# Side-chain replacements in a nanobody against a deazaflavin-dependent oxidoreductase

The target is a nitroreductase family deazaflavin-dependent oxidoreductase from Anaerolineae.

Target sequence: MMNQIRYFNKRFLNKLLRKLVYLPFGPFALVKHLGRKSGKAYETPIMAFPIQGGFLIALTYGPQVDWYQNVKAAGHCELVWHNKPFVVSQLEAVEPAAAVPLFPQPQRTILKSMGLVHDFVKMSTA

Starting nanobody, numbered sequentially like the target: QVQLQESGGGLVQAGGSLRLSCAASGNIRKFFAMGWYRQAPGKEREFVAAIYRNGKANYADSVKGRFTISRDNAKNTVYLQMNSLKPEDTAVYYCASSSQDYWGQGTQVTVSS

Backbone model:
Amino acid sequence: MMNQIRYFNKRFLNKLLRKLVYLPFGPFALVKHLGRKSGKAYETPIMAFPIQGGFLIALTYGPQVDWYQNVKAAGHCELVWHNKPFVVSQLEAVEPAAAVPLFPQPQRTILKSMGLVHDFVKMSTA
Amino acid sequence: QVQLQESGGGLVQAGGSLRLSCAASGNIRKFFAMGWYRQAPGKEREFVAAIYRNGKANYADSVKGRFTISRDNAKNTVYLQMNSLKPEDTAVYYCASSSQDYWGQGTQVTVSS
Repeated sequence: MMNQIRYFNKRFLNKLLRKLVYLPFGPFALVKHLGRKSGKAYETPIMAFPIQGGFLIALTYGPQVDWYQNVKAAGHCELVWHNKPFVVSQLEAVEPAAAVPLFPQPQRTILKSMGLVHDFVKMSTA
Repeated sequence: QVQLQESGGGLVQAGGSLRLSCAASGNIRKFFAMGWYRQAPGKEREFVAAIYRNGKANYADSVKGRFTISRDNAKNTVYLQMNSLKPEDTAVYYCASSSQDYWGQGTQVTVSS
């Protein structure tokens, strides 16, 4: 009973998250990338925050995730943010001390409270 | 919207070379990458090479060092230079956009021993 309720809530939240990437507001975006060996097209939901010249990304699962490795190997991807496509021309790691202050409140406090202050990437758009 | 047309396939002896072309209509520059894929009889379609908008290229291990992907932005065309061809390279070669919503009809490459 309780496991089925928690499983149902997880599936429901995952469906909502996938829909949230197409909203014209909020922190969610969609990274479109190619597998570095397979050449397959993938779409991965992420959190992106606009900054001058591009977007700031917190790598909540660290830098070893497949989507980031694919995009880093290519040096290139497409980001759909608030239902608008952007071509990402460059990615660069950003030191936490430089990245964290760029987030607005309450997002900055949330990142700190969750311990998500270790890995940040700037996506430069053309 | 975007139409892709491959050309340059044919019959070639092992060790030979071919250059494939993928001519595009429409706004191919929208896509962050263009790619070549191939499908041999009875096998699944497999990745060959991709060229990204920034000019970088990526290759399947089986073709590294033998194949070169390139792009001519003025002609809206992507190329695949295939050198040192082997019978295992025999396949229908397809050009596709990075979204993989747009595919060409394919061009046959046959490498005889």

Every structure and every statement about binding here comes from computation, not from experiment.

## Phe32Tyr and Ser98Arg

The first mutant, with tyrosine in place of the nanobody's Phe32 and arginine in place of Ser98, is predicted to bind far more weakly than the starting design, which remains the baseline. Phe32, in CDR1, originally rests against the target's Lys32, His33, Leu34 and Glu78, while Ser98, in CDR3, grazes Leu34 and Ala41. The mutant has no reliable pose, so neither replacement can be singled out.

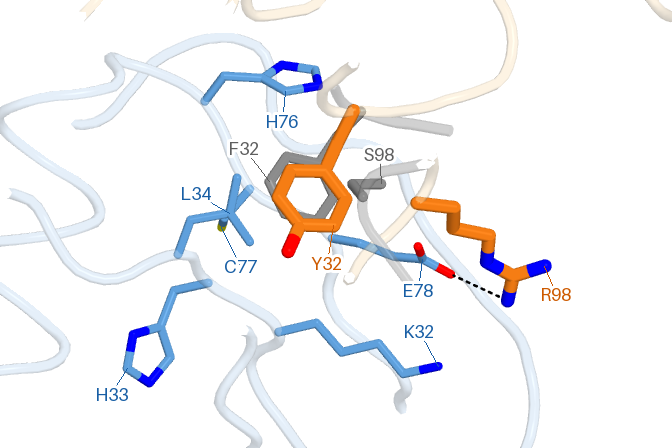
Phe32Tyr and Ser98Arg near target Lys32, His33, Leu34 and Glu78, with old side chains gray, new ones orange and target residues blue. Dashes in these pictures mark polar contacts in a single prediction; the text follows the consensus of the predictions, so the two can differ.

## Asn58Asp and Gln100Thr

With aspartate in place of Asn58 and threonine in place of Gln100, computed binding goes down sharply. Asn58, in CDR2, has no lasting contact in the baseline, and Gln100, in CDR3, only brushes the target's Gly39 and Lys40. These slight contacts do not explain why the mutant cannot be docked with confidence.

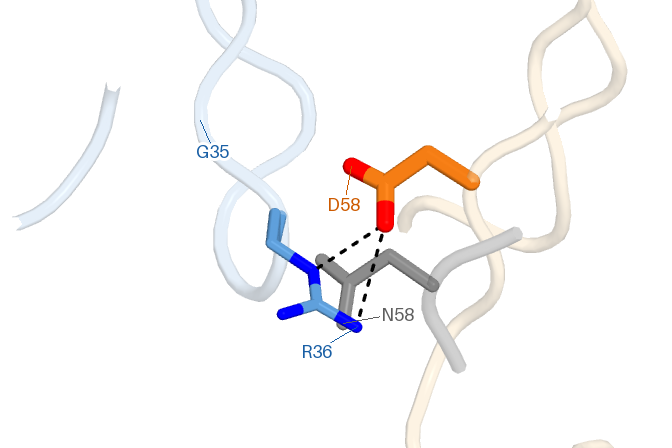
Asn58Asp with target Gly35 and Arg36.

## Asn58Gly and Ser98Tyr

Glycine in place of Asn58, together with tyrosine in place of Ser98, ranks much lower. Glycine loosens the backbone, and tyrosine puts a ring where serine lightly meets the target's Leu34 and Ala41. Either could disturb the fit, but the resulting pose is too uncertain to tell.

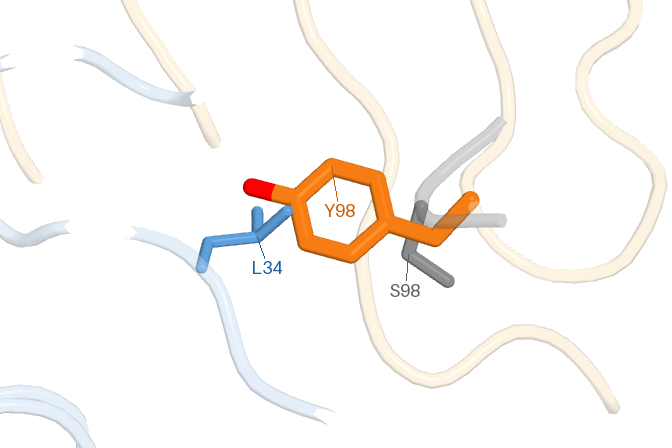
Ser98Tyr by target Leu34, with the mutant overlaid on the baseline pose.

## Arg53Trp and Ser98Phe

Tryptophan in place of Arg53 and phenylalanine in place of Ser98 leave computed binding about the same, and neither is kept. Where Arg53 made no stable contact, Trp53 hydrogen-bonds to the target's His76 and packs against it, Val87, Ser89 and Ala126. The nanobody shifts, bringing its Asn58 onto target Arg36. Phe98 now covers the target's Lys32, His33, Leu34 and Glu78, while Phe32 loses the first three. One ring largely takes over from another, so the gains may be offset by the losses.

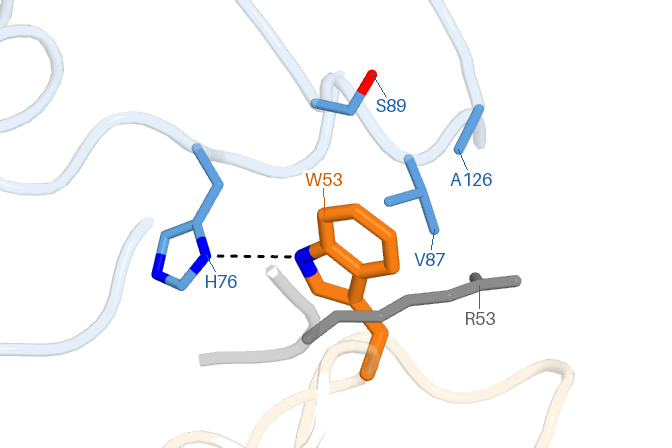
Arg53Trp with target His76, Val87, Ser89 and Ala126.

## Lys30Trp and Asn54Pro

Tryptophan in place of Lys30 and proline in place of Asn54 are predicted to weaken binding greatly. Lys30, in CDR1, has no regular partner, and Asn54, in CDR2, just reaches the target's His76. Proline could distort that loop, though no dependable pose emerges to show it.

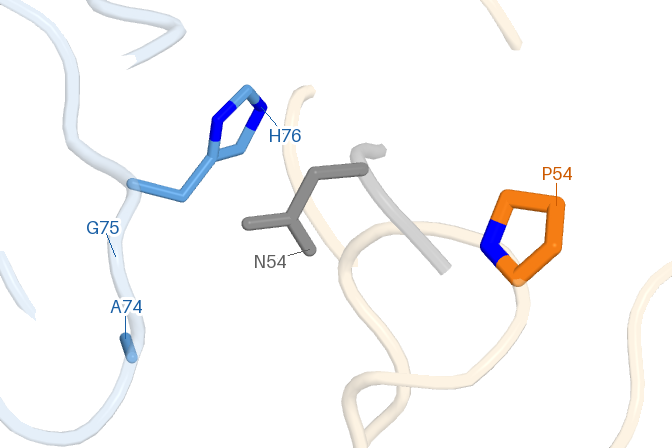
Asn54Pro by target Ala74, Gly75 and His76, with the mutant overlaid on the baseline pose.

## Arg53Lys and Ser99Gly

A mutant with lysine in place of Arg53 and glycine in place of Ser99 ranks far lower. Lysine preserves the charge of a residue with no firm contact, and Ser99, in CDR3, merely skims the target's Ala41. The loss of a well-defined pose has no evident cause in these contacts.

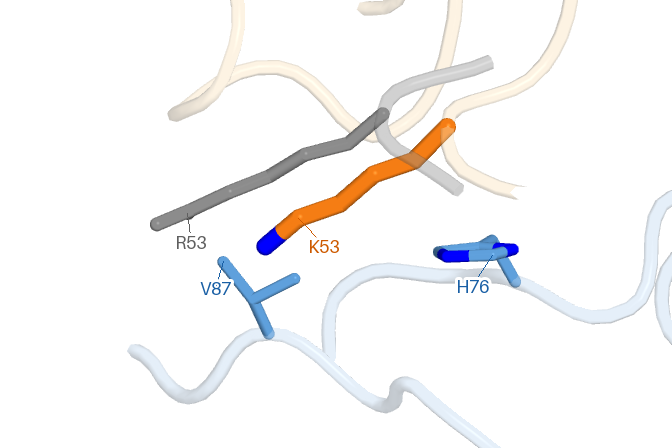
Arg53Lys with target His76 and Val87.

## Tyr52Arg and Gln100Val

Computed binding goes down steeply with arginine in place of Tyr52 and valine in place of Gln100, and the starting design stays the baseline. Tyr52, in CDR2, lies against the target's Leu34 and His76, whereas Gln100 contributes little contact. A flexible, charged chain may be a poor substitute for that ring, but the mutant yields no trustworthy pose.

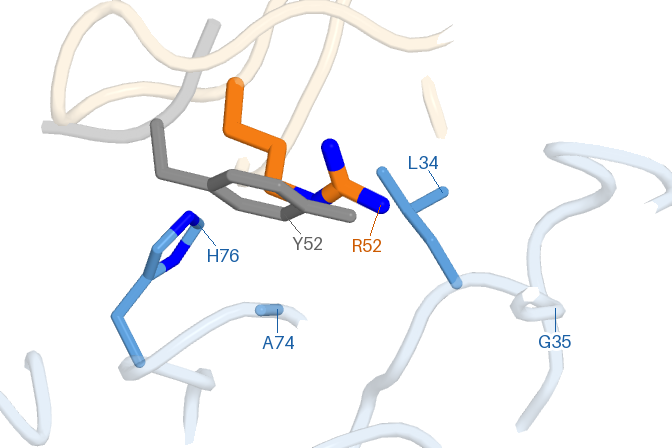
Tyr52Arg with target Leu34, Gly35, Ala74 and His76.

## Phe32Thr and Asn54Tyr

With threonine in place of Phe32 and tyrosine in place of Asn54, the nanobody is predicted to bind far more tightly, and this mutant becomes the baseline. Asn54 hardly reached the target's His76. Tyr54 hydrogen-bonds to it and packs against His76, Cys77 and Val87, while the nanobody's Asn58 also gains a hydrogen bond to His76.

Thr32 gives up the phenylalanine's packing and only grazes the target's Lys32, Leu34 and Ala41. Tyrosine, which combines a broad ring with a polar group, therefore seems the likelier source of the gain, although it is not tested alone.

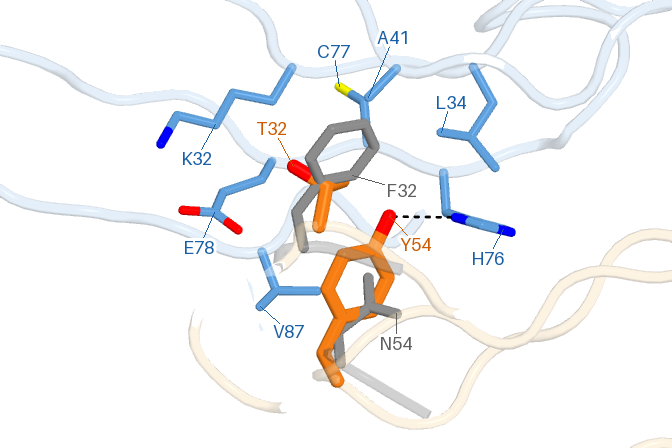
Phe32Thr and Asn54Tyr with target Lys32, Leu34, His76, Cys77 and Val87, the old nanobody overlaid on the new pose.

## Arg53His and Asn58Ser

Histidine in place of Arg53 and serine in place of Asn58 are predicted to strengthen binding, and both are carried forward. In the baseline, Arg53 now forms a salt bridge with the target's Glu78 but also sits near the like charge of target Lys32. His53 hydrogen-bonds to Glu78 and, being mostly neutral, plausibly avoids the repulsion. Ser58 trades the hydrogen bond to target His76 for faint contact with it and Ala74, while the nanobody's Thr32 settles onto Leu34.

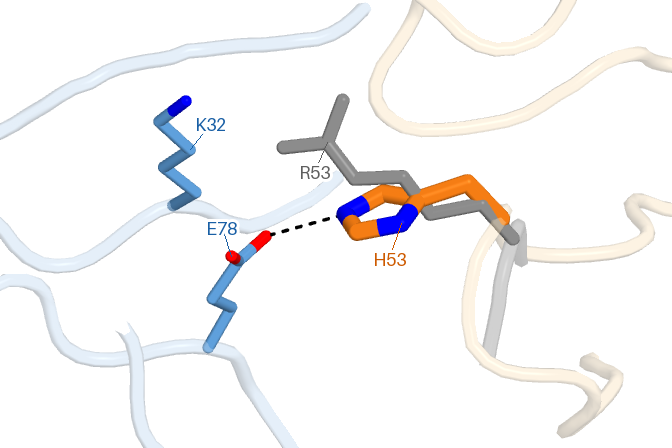
Arg53His with target Lys32 and Glu78.

## Ala33Trp and Lys56Ser

Tryptophan in place of Ala33, paired with serine in place of Lys56, is predicted to diminish binding severely. Ala33, in CDR1, packs on the target's Leu34, and Lys56, in CDR2, lies along His76. Tryptophan may not fit where a methyl group already touches the target, and serine may be too short for His76. With no credible pose, both remain conjectures.

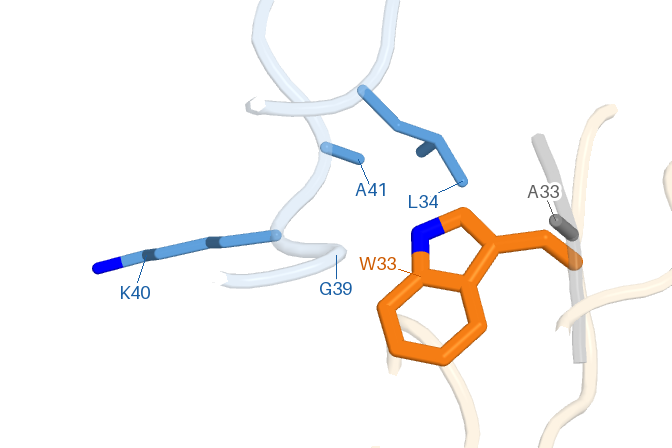
Ala33Trp by target Leu34, Gly39, Lys40 and Ala41, with the mutant overlaid on the baseline pose.

## Thr32Phe and Gln100His

The mutant with phenylalanine in place of Thr32 and histidine in place of Gln100 ranks higher and becomes the baseline. Threonine packed only on the target's Leu34, whereas the restored ring spreads over Lys32, His33, Leu34 and Ala41. His100 does what Gln100 has come to do, hydrogen-bonding to the backbone of target Ser38 and resting on Lys40. The nanobody's framework Tyr37 gains packing on target Gly39, and Ser58 on Ala74. The broader coverage by Phe32 is a plausible cause, though His100 may contribute.

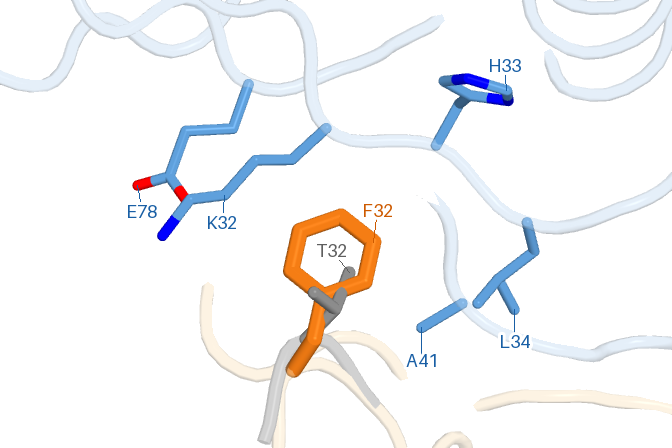
Thr32Phe with target Lys32, His33, Leu34, Ala41 and Glu78.

## Phe32Glu and Tyr54Trp

Glutamate in place of Phe32 and tryptophan in place of Tyr54 send computed binding far down. Glu32 still packs on the target's Lys32 and Leu34, but loses His33 and Ala41 and brings a negative charge close to Glu78. Trp54 covers the same target residues as tyrosine, His76, Cys77, Glu78 and Val87, without the hydrogen bond to His76. Charge repulsion and the missing bond could both be costly.

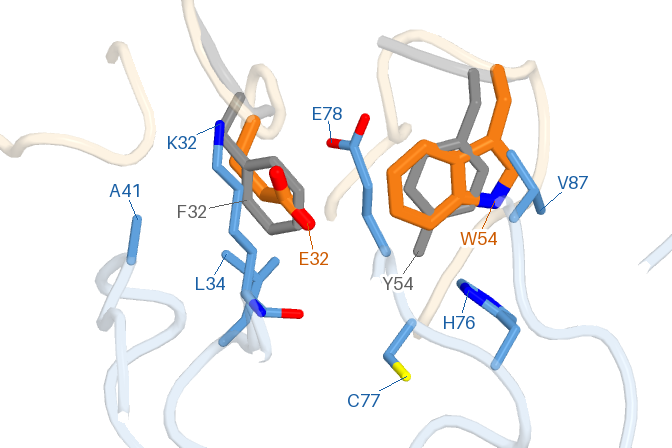
Tyr54Trp and Phe32Glu with target Lys32, Leu34, His76, Cys77, Glu78 and Val87.

## Tyr54Asn and Ala57Thr

With asparagine in place of Tyr54 and threonine in place of Ala57, the mutant is predicted to bind much more weakly. It lacks the ring that spans the target's His76 to Val87, and it carries a branched side chain at a CDR2 position whose backbone hydrogen-bonds to His76. Both changes could unsettle that site, but the new pose is unreliable.

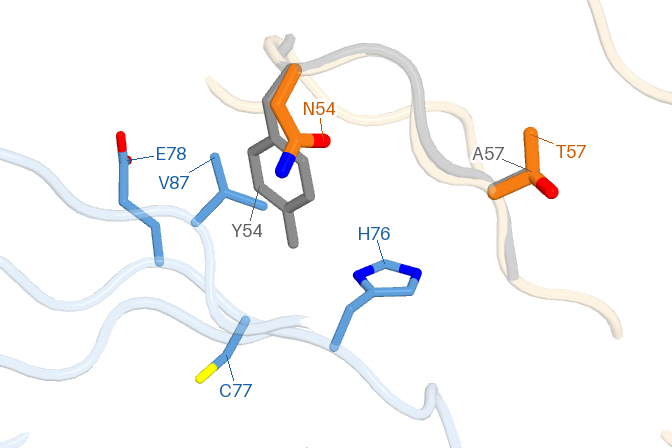
Tyr54Asn and Ala57Thr by target His76, Cys77, Glu78 and Val87, with the mutant overlaid on the baseline pose.

## Tyr52Phe and His53Leu

Phenylalanine in place of Tyr52 with leucine in place of His53 ranks lower. Phe52 keeps the packing on the target's Leu34 and His76, but Leu53 cannot hydrogen-bond to Glu78 and finds no other partner. The nanobody's Phe32 and Ala33 also lose Leu34. Its Phe47 picks up that residue and Ser58 bonds to His76, apparently without making up the difference.

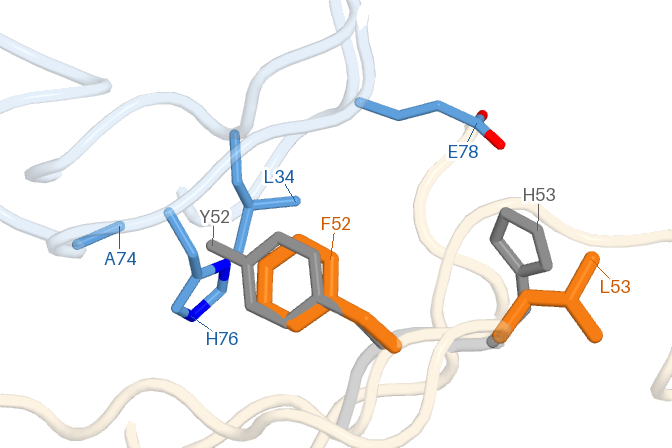
Tyr52Phe and His53Leu with target Leu34, Ala74, His76 and Glu78.

## Tyr54Leu and Lys56Leu

Leucine in place of both Tyr54 and Lys56 is predicted to weaken binding markedly. Leu56 lies against the target's His76 as lysine did. Leu54, however, retains only Val87, losing the packing on His76, Cys77 and Glu78 along with the hydrogen bond. Hydrophobicity alone seems insufficient at position 54 without tyrosine's reach and polarity.

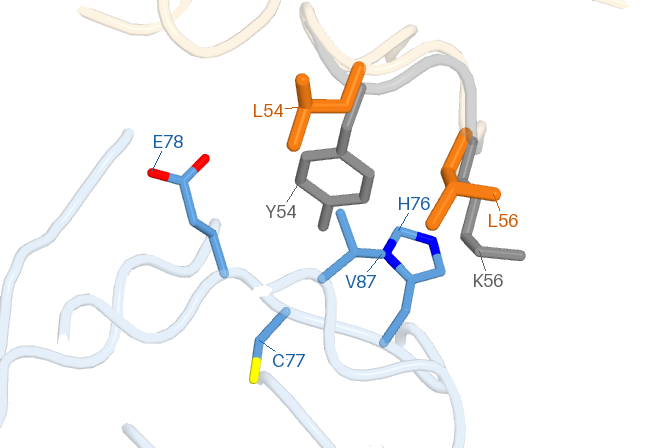
Tyr54Leu and Lys56Leu with target His76, Cys77, Glu78 and Val87.

## Phe32Glu and Lys56Gln

Computed binding goes down heavily with glutamate in place of Phe32 and glutamine in place of Lys56. Phe32 normally covers the target's Lys32 to Leu34 and Ala41, and Lys56 leans on His76. The mutant cannot be placed with confidence, but this second decline with Glu32 fits the idea that an acid is unwelcome near target Glu78.

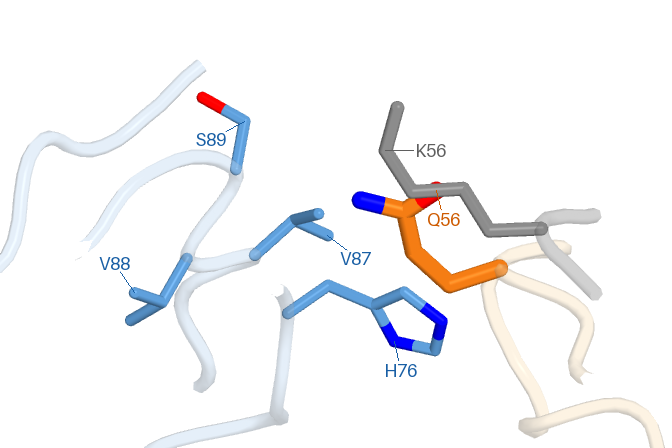
Lys56Gln with target His76, Val87, Val88 and Ser89.

## Tyr54Asn and Ser98Asp

Asparagine in place of Tyr54, combined with aspartate in place of Ser98, ranks far lower. Asp98 preserves the main-chain hydrogen bond that Ser98 makes with the target's Ala41 in this baseline, and adds packing there. Asn54 scarcely reaches target His76 and Val87, and the nanobody's Ala57 loses its backbone bond to His76. The weakened hold around His76 is the more visible explanation.

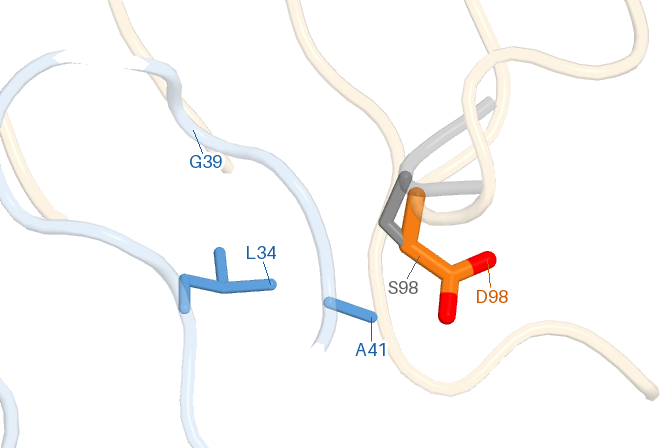
Ser98Asp with target Leu34, Gly39 and Ala41.

## Tyr52Leu and Lys56Thr

Leucine in place of Tyr52 and threonine in place of Lys56 are predicted to diminish binding greatly. The pose shifts, and Leu52 leaves the target's His76 to pack on Lys32, His33, Leu34 and Glu78. Thr56 keeps His76 and hydrogen-bonds to Glu78 through side chain and backbone. Meanwhile the nanobody's Phe32 loses target His33 and Leu34, and its Ala33 loses Leu34. The new hydrogen bonds apparently do not repay the displaced CDR1 packing.

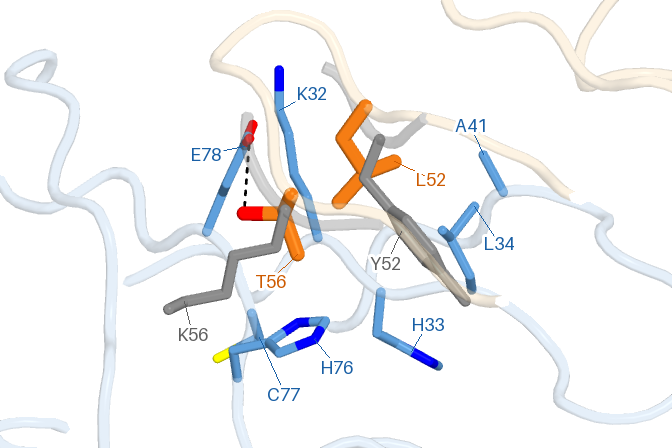
Lys56Thr and Tyr52Leu with target Lys32, His33, Leu34, His76 and Glu78, the old nanobody overlaid on the new pose.

## Phe32Asn and Tyr54Val

With asparagine in place of Phe32 and valine in place of Tyr54, the mutant is predicted to bind far more weakly. Asn32 only brushes the target's Lys32 and Ala41, and Val54 holds Val87 alone. The nanobody's Tyr37 gains a bond to the backbone of target Ser38 but loses its packing on Gly39, and Ser58 leaves Ala74. Removing both rings probably leaves too little surface covered.

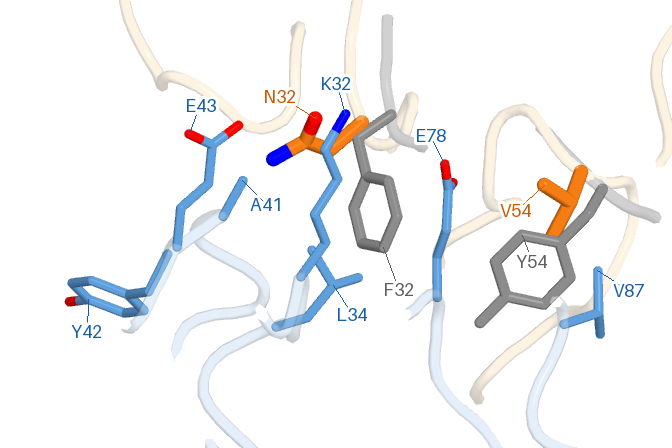
Phe32Asn and Tyr54Val with target Lys32, Leu34, Ala41, Glu78 and Val87.

## The resulting design

The best design overall is the baseline set by Thr32Phe and Gln100His. It differs from the start at His53, Tyr54, Ser58 and His100, has a confidently modelled interface, and is predicted to bind far more tightly.

Final sequence: QVQLQESGGGLVQAGGSLRLSCAASGNIRKFFAMGWYRQAPGKEREFVAAIYHYGKASYADSVKGRFTISRDNAKNTVYLQMNSLKPEDTAVYYCASSSHDYWGQGTQVTVSS

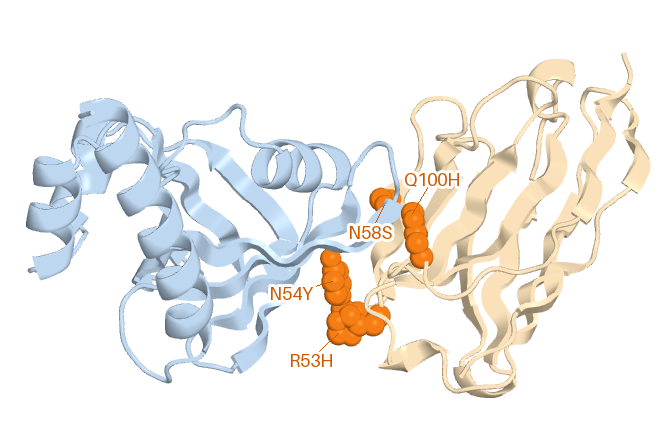
The whole final complex, with the target pale blue, the nanobody pale orange and the side chains that differ from the start as orange spheres.

## What this target wants from a binder

The predictions favor a CDR2 built around the target's His76. Tyrosine suits position 54, where it hydrogen-bonds to His76 and extends over Cys77, Glu78 and Val87. A ring at 52 bridges target Leu34 and His76, while Lys56, the backbone of Ala57 and Ser58 complete the contact with His76 and Ala74. At 53, a mostly neutral hydrogen-bonding side chain such as histidine engages target Glu78 without opposing Lys32.

On the target strand from Lys32 to Leu34, the predictions favor phenylalanine at nanobody position 32, though threonine is tolerated, and a small residue at 33. The target's stretch from Ser38 to Ala41 offers backbone hydrogen bonds to Tyr37, Ser98 and His100, and packing to the framework's Phe47.

The predictions argue against an acid at 32, bulk at 33, leucine at 53, loss of the ring at 52, and any of the tested alternatives to tyrosine at 54. New contacts that displace existing ones bring no computed gain here. Because every mutant carries two replacements, these preferences are inferences from paired changes.